# Substitutions in a minibinder against a DUF3088 protein

The target was a DUF3088 domain-containing protein from Gammaproteobacteria.

Target sequence: MNTILFLLKRDFTDEEQGKGKFFCPFCLKVEGLMAMFPEIRHAIEVRYVDFDKPRANLADFVGSDNQSCPHLIFPDGDDQWSGKYSLKSEMGIVHIDRTSYILNYFIDRFDLPSAH

Starting binder sequence: GKKLTEKEFKKEAKAAWRAWKKFKRAVEALKKNGIDVDEAMLTDPGLRAMYQEVKSVKSPYFSKLSDKEPEEASEAEVKKLFKRLYKKWKREQ

Here is the predicted structure of the unmutated complex.
């Protein structure tokens, strides 16, 4: 199975925070990198989830406790670039749950320029 | 599974608060000494374990904190989160 990147939808609601729509600034960083280097999106599966938990499909990989987005899932285990960033979820699935580490993984895998 | 008593809920909330503060203080100490936190977490299993403990706090209310890196949350945001968790727990009794 392809590596799966989970992101929040661009304009979600959060009734507890307030009226109107919001975006996730952490997902924005990953969206931005993919926009700058489109080869990333061509090599992975991107899935968008609603804000409310349980976040569909993500919870199936990582359990209910750690459903942060952005989130990178490795259904077939670590690849050659992921191991230093990844952990195993409560469900035993290899994942990366930290935005900066997701960015670093893509930089390593796709041989991108370093972040300044 | 098991429903928590109010005493058990407060104990778990206090443990989650202490886990968050411990991690945030560790990050602040690293930053004060000019150490890259992301790099340190790659090589320090104790620091990585603190991070994982904060990330595993149960609740749909923790969602705002868990999307933001735990060390970037303010004390006010975390207190607001725990207030919302208490309200949700109370409604479910």
């Amino acid at each position: 199975m392809n590596t799966i990147l989970f992101l929040l939808k661009r304009d979600f609601t959060d009734e507890e925070q307030g009226k109107g729509k919001f975006f996730c600034p952490f997902c924005l960083k990953v969206e931005g990198l993919m926009a700058m280097f489109p080869e990333i999106r061509h090599a992975i599966e991107v899935r968008y989830v609603d804000f409310d938990k349980p976040r569909a499909n993500l919870a199936d990989f990582v359990g209910s406790d750690n459903q942060s987005c952005p989130h990178l899932i490795f259904p077939d285990g670590d690849d050659q670039w992921s191991g230093k960033y990844s952990l195993k979820s409560e469900m035993g699935i290899v994942h990366i749950d930290r935005t900066s580490y997701i960015l670093n993984y893509f930089i390593d895998r796709f041989d991108l320029p370093s972040a300044h | 599974g098991k429903k928590l008593t109010e005493k058990e809920f407060k104990k778990e909330a206090k443990a989650a608060w202490r886990a968050w503060k411990k991690f945030k203080r560790a990050v602040e100490a690293l930053k004060k000494n000019g150490i890259d936190v992301d790099e340190a977490m790659l090589t320090d299993p104790g620091l990585r374990a603190m991070y994982q403990e904060v990330k595993s706090v149960k609740s749909p209310y923790f969602s705002k904190l868990s999307d933001k890196e735990p060390e970037e949350a303010s004390e006010a945001e975390v207190k607001k989160l725990f207030k919302r968790l208490y309200k949700k727990w109370k409604r479910e009794q």

Every structure and every gain or loss in binding described here was computed rather than measured.

## Helix 4 and the nearby contacts

In round 1, the predicted effect of p.Asp67Tyr and p.Lys68Leu was weaker binding than that of the starting design, which remained the template. In binder helix 4, Asp67 had formed a salt bridge with target Arg55 and a hydrogen bond to the backbone of target Cys69. Tyrosine instead rested against target Phe51 and Ser68, while leucine in the next loop lost the lysine's contact with target Phe26.

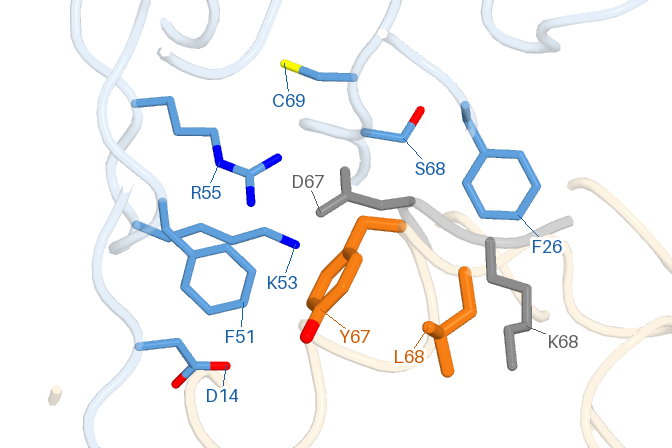
Substitutions p.Asp67Tyr and p.Lys68Leu, with old side chains gray, new ones orange and target residues, including Phe26, Phe51 and Arg55, blue. These views use one predicted model apiece and draw its polar contacts as dashes; the text follows the consensus of the predictions, so the two can differ.

With p.Leu42Glu and p.Lys64Phe in round 2, the predicted affinity fell sharply. Binder Leu42, in helix 2, had lain against target Tyr85 and Tyr101, and binder Lys64 had paired with target Asp14. The variant could not be placed reliably, perhaps because it both put a charge on an aromatic patch and removed a salt bridge.

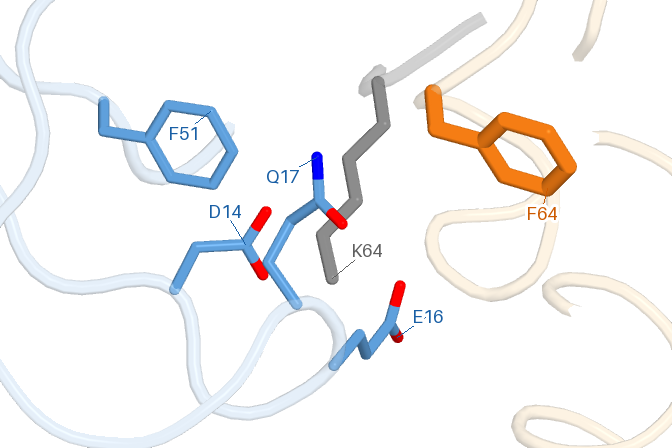
Substitution p.Lys64Phe with target Asp14, Glu16, Gln17 and Phe51.

When it came to p.Arg48Gln and p.Lys68Arg in round 3, modelled binding got worse. In binder helix 3, Arg48 had touched target Leu87 and hydrogen-bonded to the backbone of target Tyr85, whereas the shorter glutamine found no lasting partner. Binder Arg68 still met target Phe26, making position 48 the likelier, though unproven, cause.

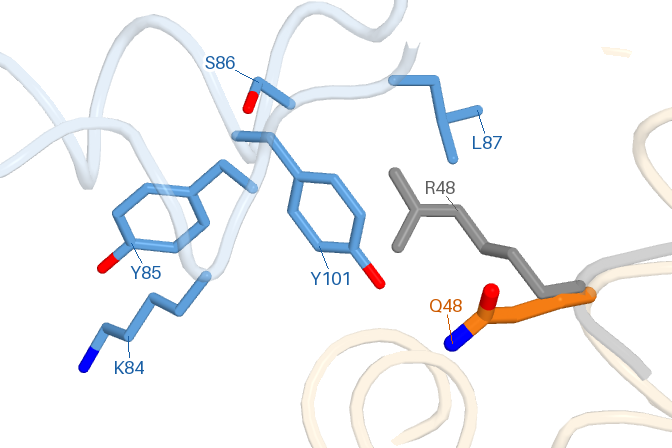
Substitution p.Arg48Gln with target Tyr85, Leu87 and Tyr101.

In round 4, the expected effect of p.Gln52Asp was weaker binding. Binder Gln52 had leaned on target Leu87 from helix 3. Aspartate brought a negative charge close to target Asp97, and repulsion plausibly outweighed a new salt bridge between that residue and binder Arg48.

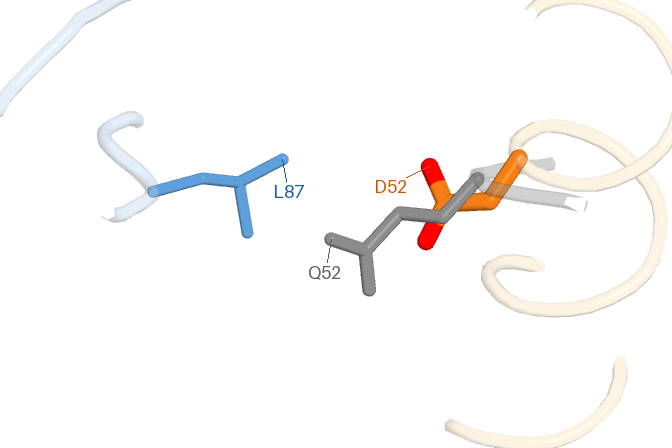
Substitution p.Gln52Asp with target Leu87.

With p.Asp67Tyr alone in round 5, the computed affinity fell. Tyrosine hydrogen-bonded to target Gln17 but gave up the links to target Arg55 and Cys69. A neutral ring seemed a poor replacement for a carboxylate facing an arginine.

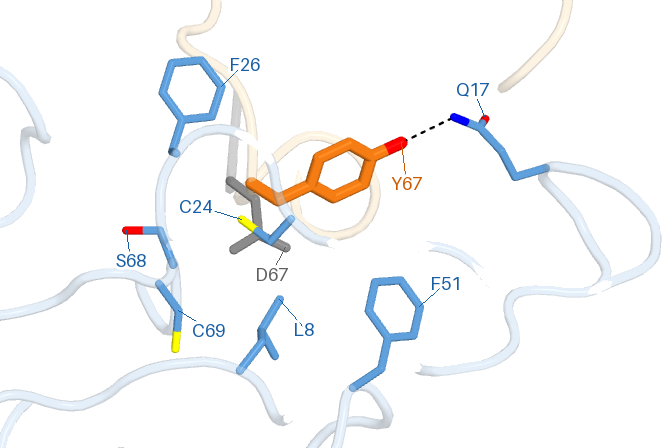
Substitution p.Asp67Tyr with target Gln17, Phe51, Ser68 and Cys69.

## Helix 3 and the loop after helix 4

As for p.Tyr51Leu and p.Glu72Tyr in round 6, predicted binding got much worse. Binder Tyr51 had lain against target Asp97 and Arg98, hydrogen-bonding to the former, while the binder's loop residue Glu72 only grazed target Phe26. Losing the ring may have mattered, but no dependable model of the complex emerged to show it.

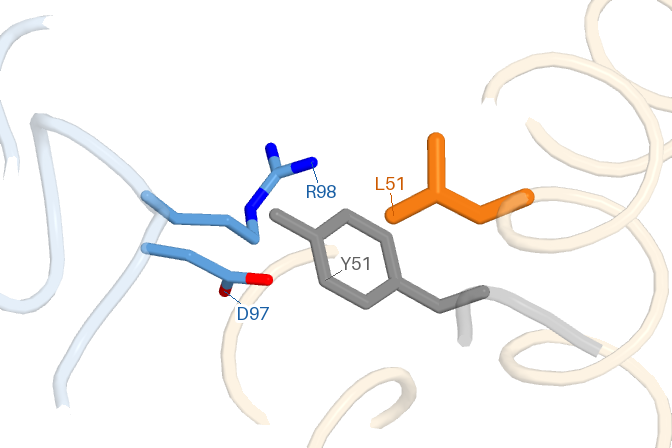
Substitution p.Tyr51Leu with target Asp97 and Arg98.

In round 7, the predicted effect of p.Tyr51Gln and p.Gln52Glu was far weaker binding. The binder's placement was again uncertain. The pair removed the same ring and added an acid near target Asp97, and either change could have been costly.

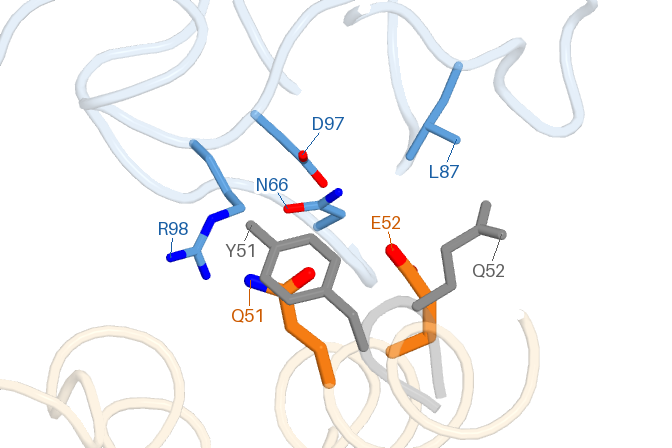
Substitutions p.Tyr51Gln and p.Gln52Glu with target Leu87, Asp97 and Arg98.

With p.Lys68Tyr in round 8, the predicted affinity rose, and this variant became the template. The loop residue exchanged contact with target Phe26 for a hydrogen bond to target Gln17. Binder Gln52, Lys58 and Asp67 gained polar links to target Asp97, Asp65 and Lys53, respectively, although binder Tyr51 let go of Asp97. The benefit may therefore have been spread across the interface.

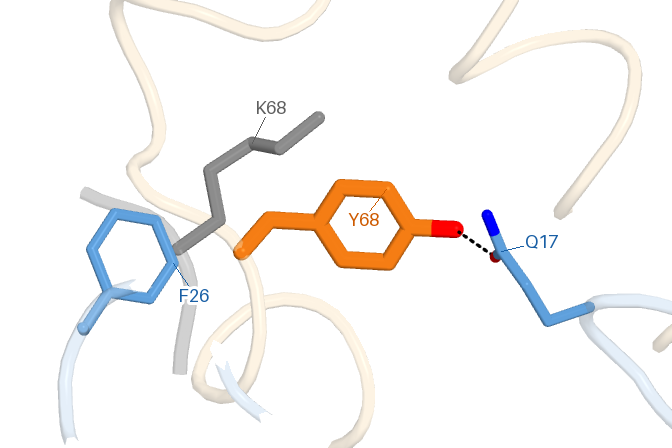
Substitution p.Lys68Tyr with target Gln17 and Phe26.

## The charged side chains of helices 3, 4 and 5

When it came to p.Lys55Arg and p.Lys64Phe in round 9, modelled binding got much worse. Binder Arg55 kept a hydrogen bond to target Ser68 and added a salt bridge to target Asp97. Binder Phe64, however, lost the bridge to target Asp14, and the recently gained links from binder Gln52 and Lys58 disappeared. The new charge pair apparently could not compensate.

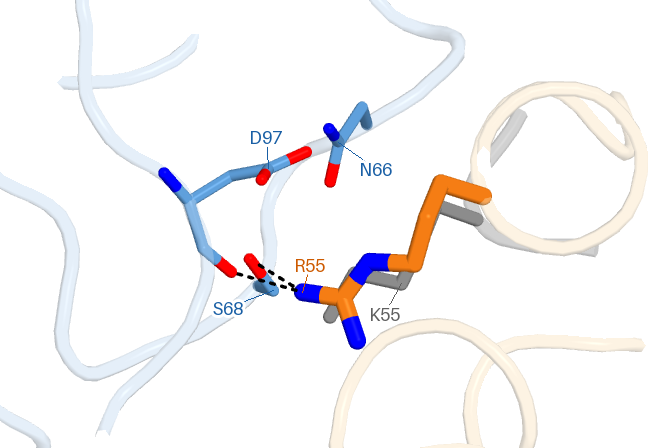
Substitution p.Lys55Arg with target Asn66, Ser68 and Asp97.

In round 10, the computed effect of p.Lys64Glu and p.Arg84Asn was far weaker binding. Binder Glu64 faced target Asp14 with a like charge, presumably turning attraction into repulsion. In binder helix 5, Asn84 still held target Glu16 but no longer reached target Gln17.

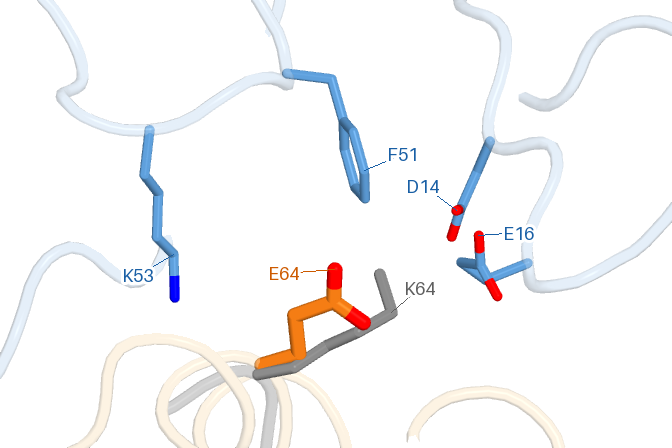
Substitution p.Lys64Glu with target Asp14, Glu16, Phe51 and Lys53.

With p.Tyr68Phe and p.Lys88Glu in round 11, the expected affinity fell. Lacking a hydroxyl, binder Phe68 lost the hydrogen bond to target Gln17, while binder Glu88 replaced a salt bridge to target Glu16 with a pairing of like charges. The two effects could not be separated.

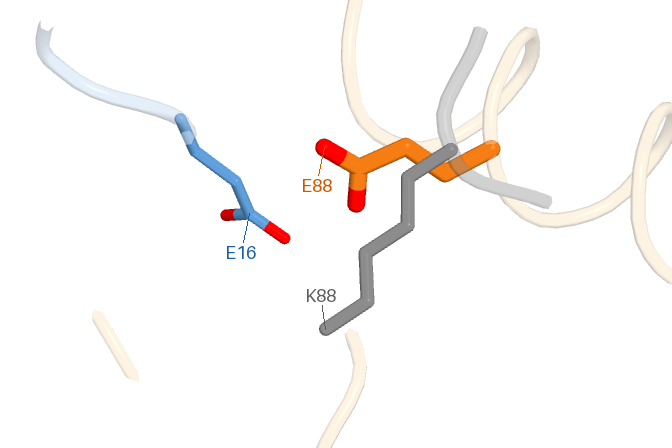
Substitution p.Lys88Glu with target Glu16.

As for p.Asp67Glu in round 12, predicted binding got worse. Both acids formed salt bridges with target Lys53 and Arg55, so the contacts did not explain the decline. The longer side chain may have fitted less comfortably.

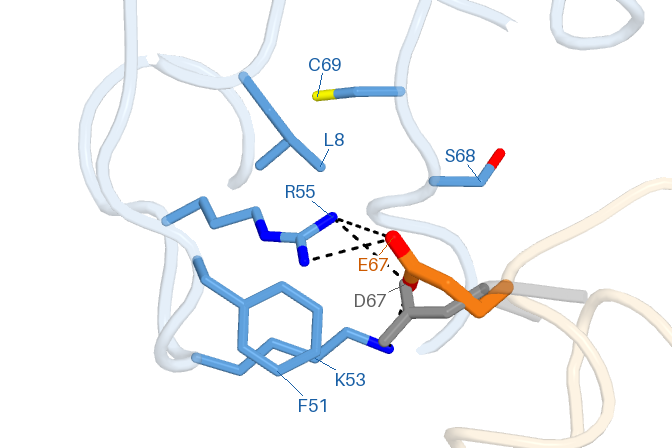
Substitution p.Asp67Glu with target Lys53, Arg55 and Cys69.

## Around target Arg98 and Tyr101

In round 13, the predicted effect of p.Ala29Lys and p.Glu71Asp was stronger binding, and both entered the template. Binder position 29, in helix 1, made no persistent target contact before or after, and Asp71 in the binder's loop preserved the salt bridge to target Arg98. Nearby, binder Glu69 settled against Arg98, and binder Glu72 paired with target Lys29. A better-seated loop was one possible explanation, though neither substitution was tested alone.

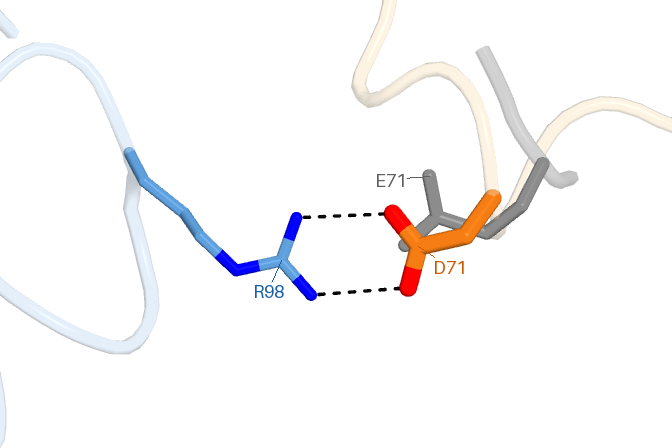
Substitution p.Glu71Asp with target Arg98.

With p.Met41Ile and p.Ser56Thr in round 14, the computed affinity fell. In binder helix 2, Met41 had nestled against target Arg98 and Tyr101, which the shorter, branched isoleucine scarcely reached. Binder position 56 only brushed target Asp65 and Asn66 in either form, so lost packing at 41 seemed the likelier cause.

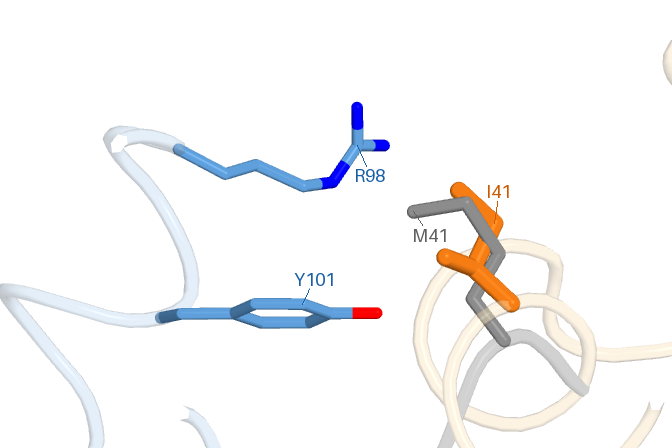
Substitution p.Met41Ile with target Arg98 and Tyr101.

When it came to p.Leu42Ala in round 15, modelled binding got much worse. Alanine lost target Tyr85 and hardly met target Tyr101, and binder Met41 also slipped off Tyr101. This lone substitution suggested that leucine's hydrophobic bulk supported the whole patch.

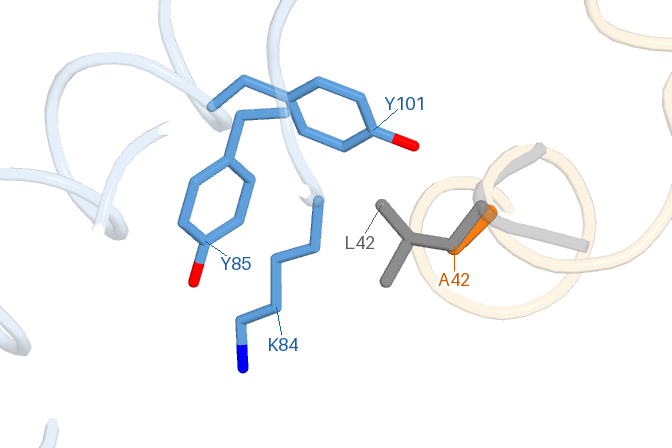
Substitution p.Leu42Ala with target Lys84, Tyr85 and Tyr101.

In round 16, the expected effect of p.Met41Phe was far weaker binding. No trustworthy arrangement of the complex was found. A rigid ring may not have fitted where the flexible methionine had lain against target Arg98 and Tyr101.

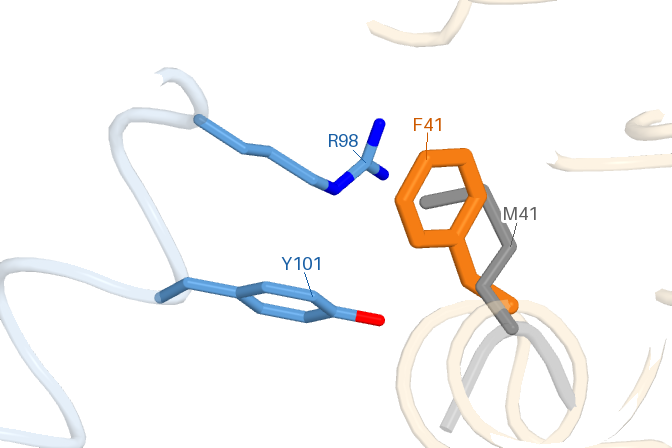
Substitution p.Met41Phe with target Arg98 and Tyr101.

With p.Glu69Pro and p.Glu72Lys in round 17, the predicted affinity fell steeply. Binder Glu69 had bridged to target Arg98 and hydrogen-bonded to target Thr99, while binder Glu72 had paired with target Lys29. The new contacts were uncertain, but proline removed an acid and could have distorted the loop, and lysine reversed a complementary charge.

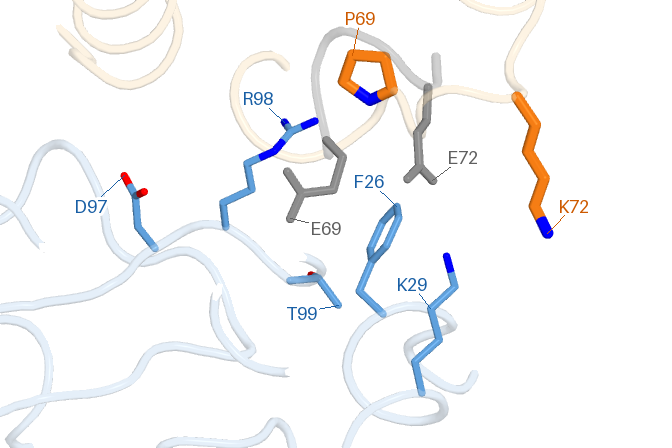
Substitutions p.Glu69Pro and p.Glu72Lys, overlaid on the template's pose, with target Phe26, Lys29, Arg98 and Thr99.

## Beside target Lys53

As for p.Ser63Asp and p.Leu85Ala in round 18, predicted binding got better, and both were kept. In binder helix 4, Asp63 retained the backbone hydrogen bond with target Lys53, while binder position 85, in helix 5, had no stable target contact in either form. Elsewhere, binder Arg48 gained a salt bridge to target Asp97, and binder Lys55 and Arg84 lost some contacts. An acid near Lys53 may have helped, but the contacts offered no clear explanation.

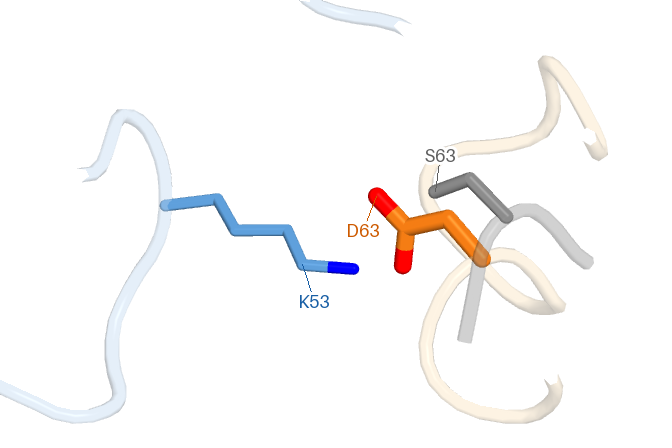
Substitution p.Ser63Asp with target Lys53.

## The whole interface

The best design carried p.Ala29Lys, p.Ser63Asp, p.Lys68Tyr, p.Glu71Asp and p.Leu85Ala. It was predicted to bind far better than the starting design, with a confidently modelled interface.

Final binder sequence: GKKLTEKEFKKEAKAAWRAWKKFKRAVEKLKKNGIDVDEAMLTDPGLRAMYQEVKSVKSPYFDKLSDYEPDEASEAEVKKLFKRAYKKWKREQ

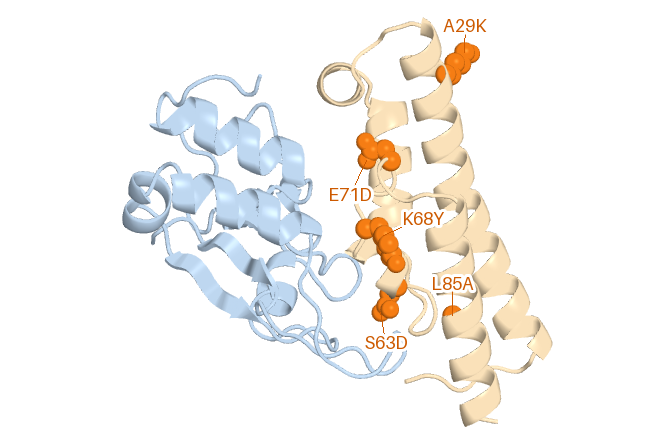
The final complex, with the target pale blue, the binder pale orange and side chains that differ from the start as orange spheres.

The predictions favored a closely fitted hydrophobic patch, with binder Met41 and Leu42 against target Tyr85, Arg98 and Tyr101. Phenylalanine at 41 and alanine at 42 were both strongly disfavored, as were both pairs of substitutions that removed binder Tyr51 from beside target Arg98. Binder Asp38 also engaged this patch but was never varied.

Around it, they favored complementary charges: binder Lys64 and Lys88 toward target Asp14 and Glu16, aspartate rather than glutamate or tyrosine at binder position 67 toward target Arg55, and acids at binder positions 69, 71 and 72 toward target Arg98 and Lys29. Near target Asp97, they preferred binder Arg48 and a neutral Gln52. Tyrosine at binder position 68 was the only gain traced to a single substitution, although its hydrogen bond to target Gln17 did not persist in the final model.

On these predictions, a binder should avoid placing acids beside target Asp14, Glu16 or Asp97, trading salt bridges for aromatic rings, or reshaping the side chains that cover target Tyr101.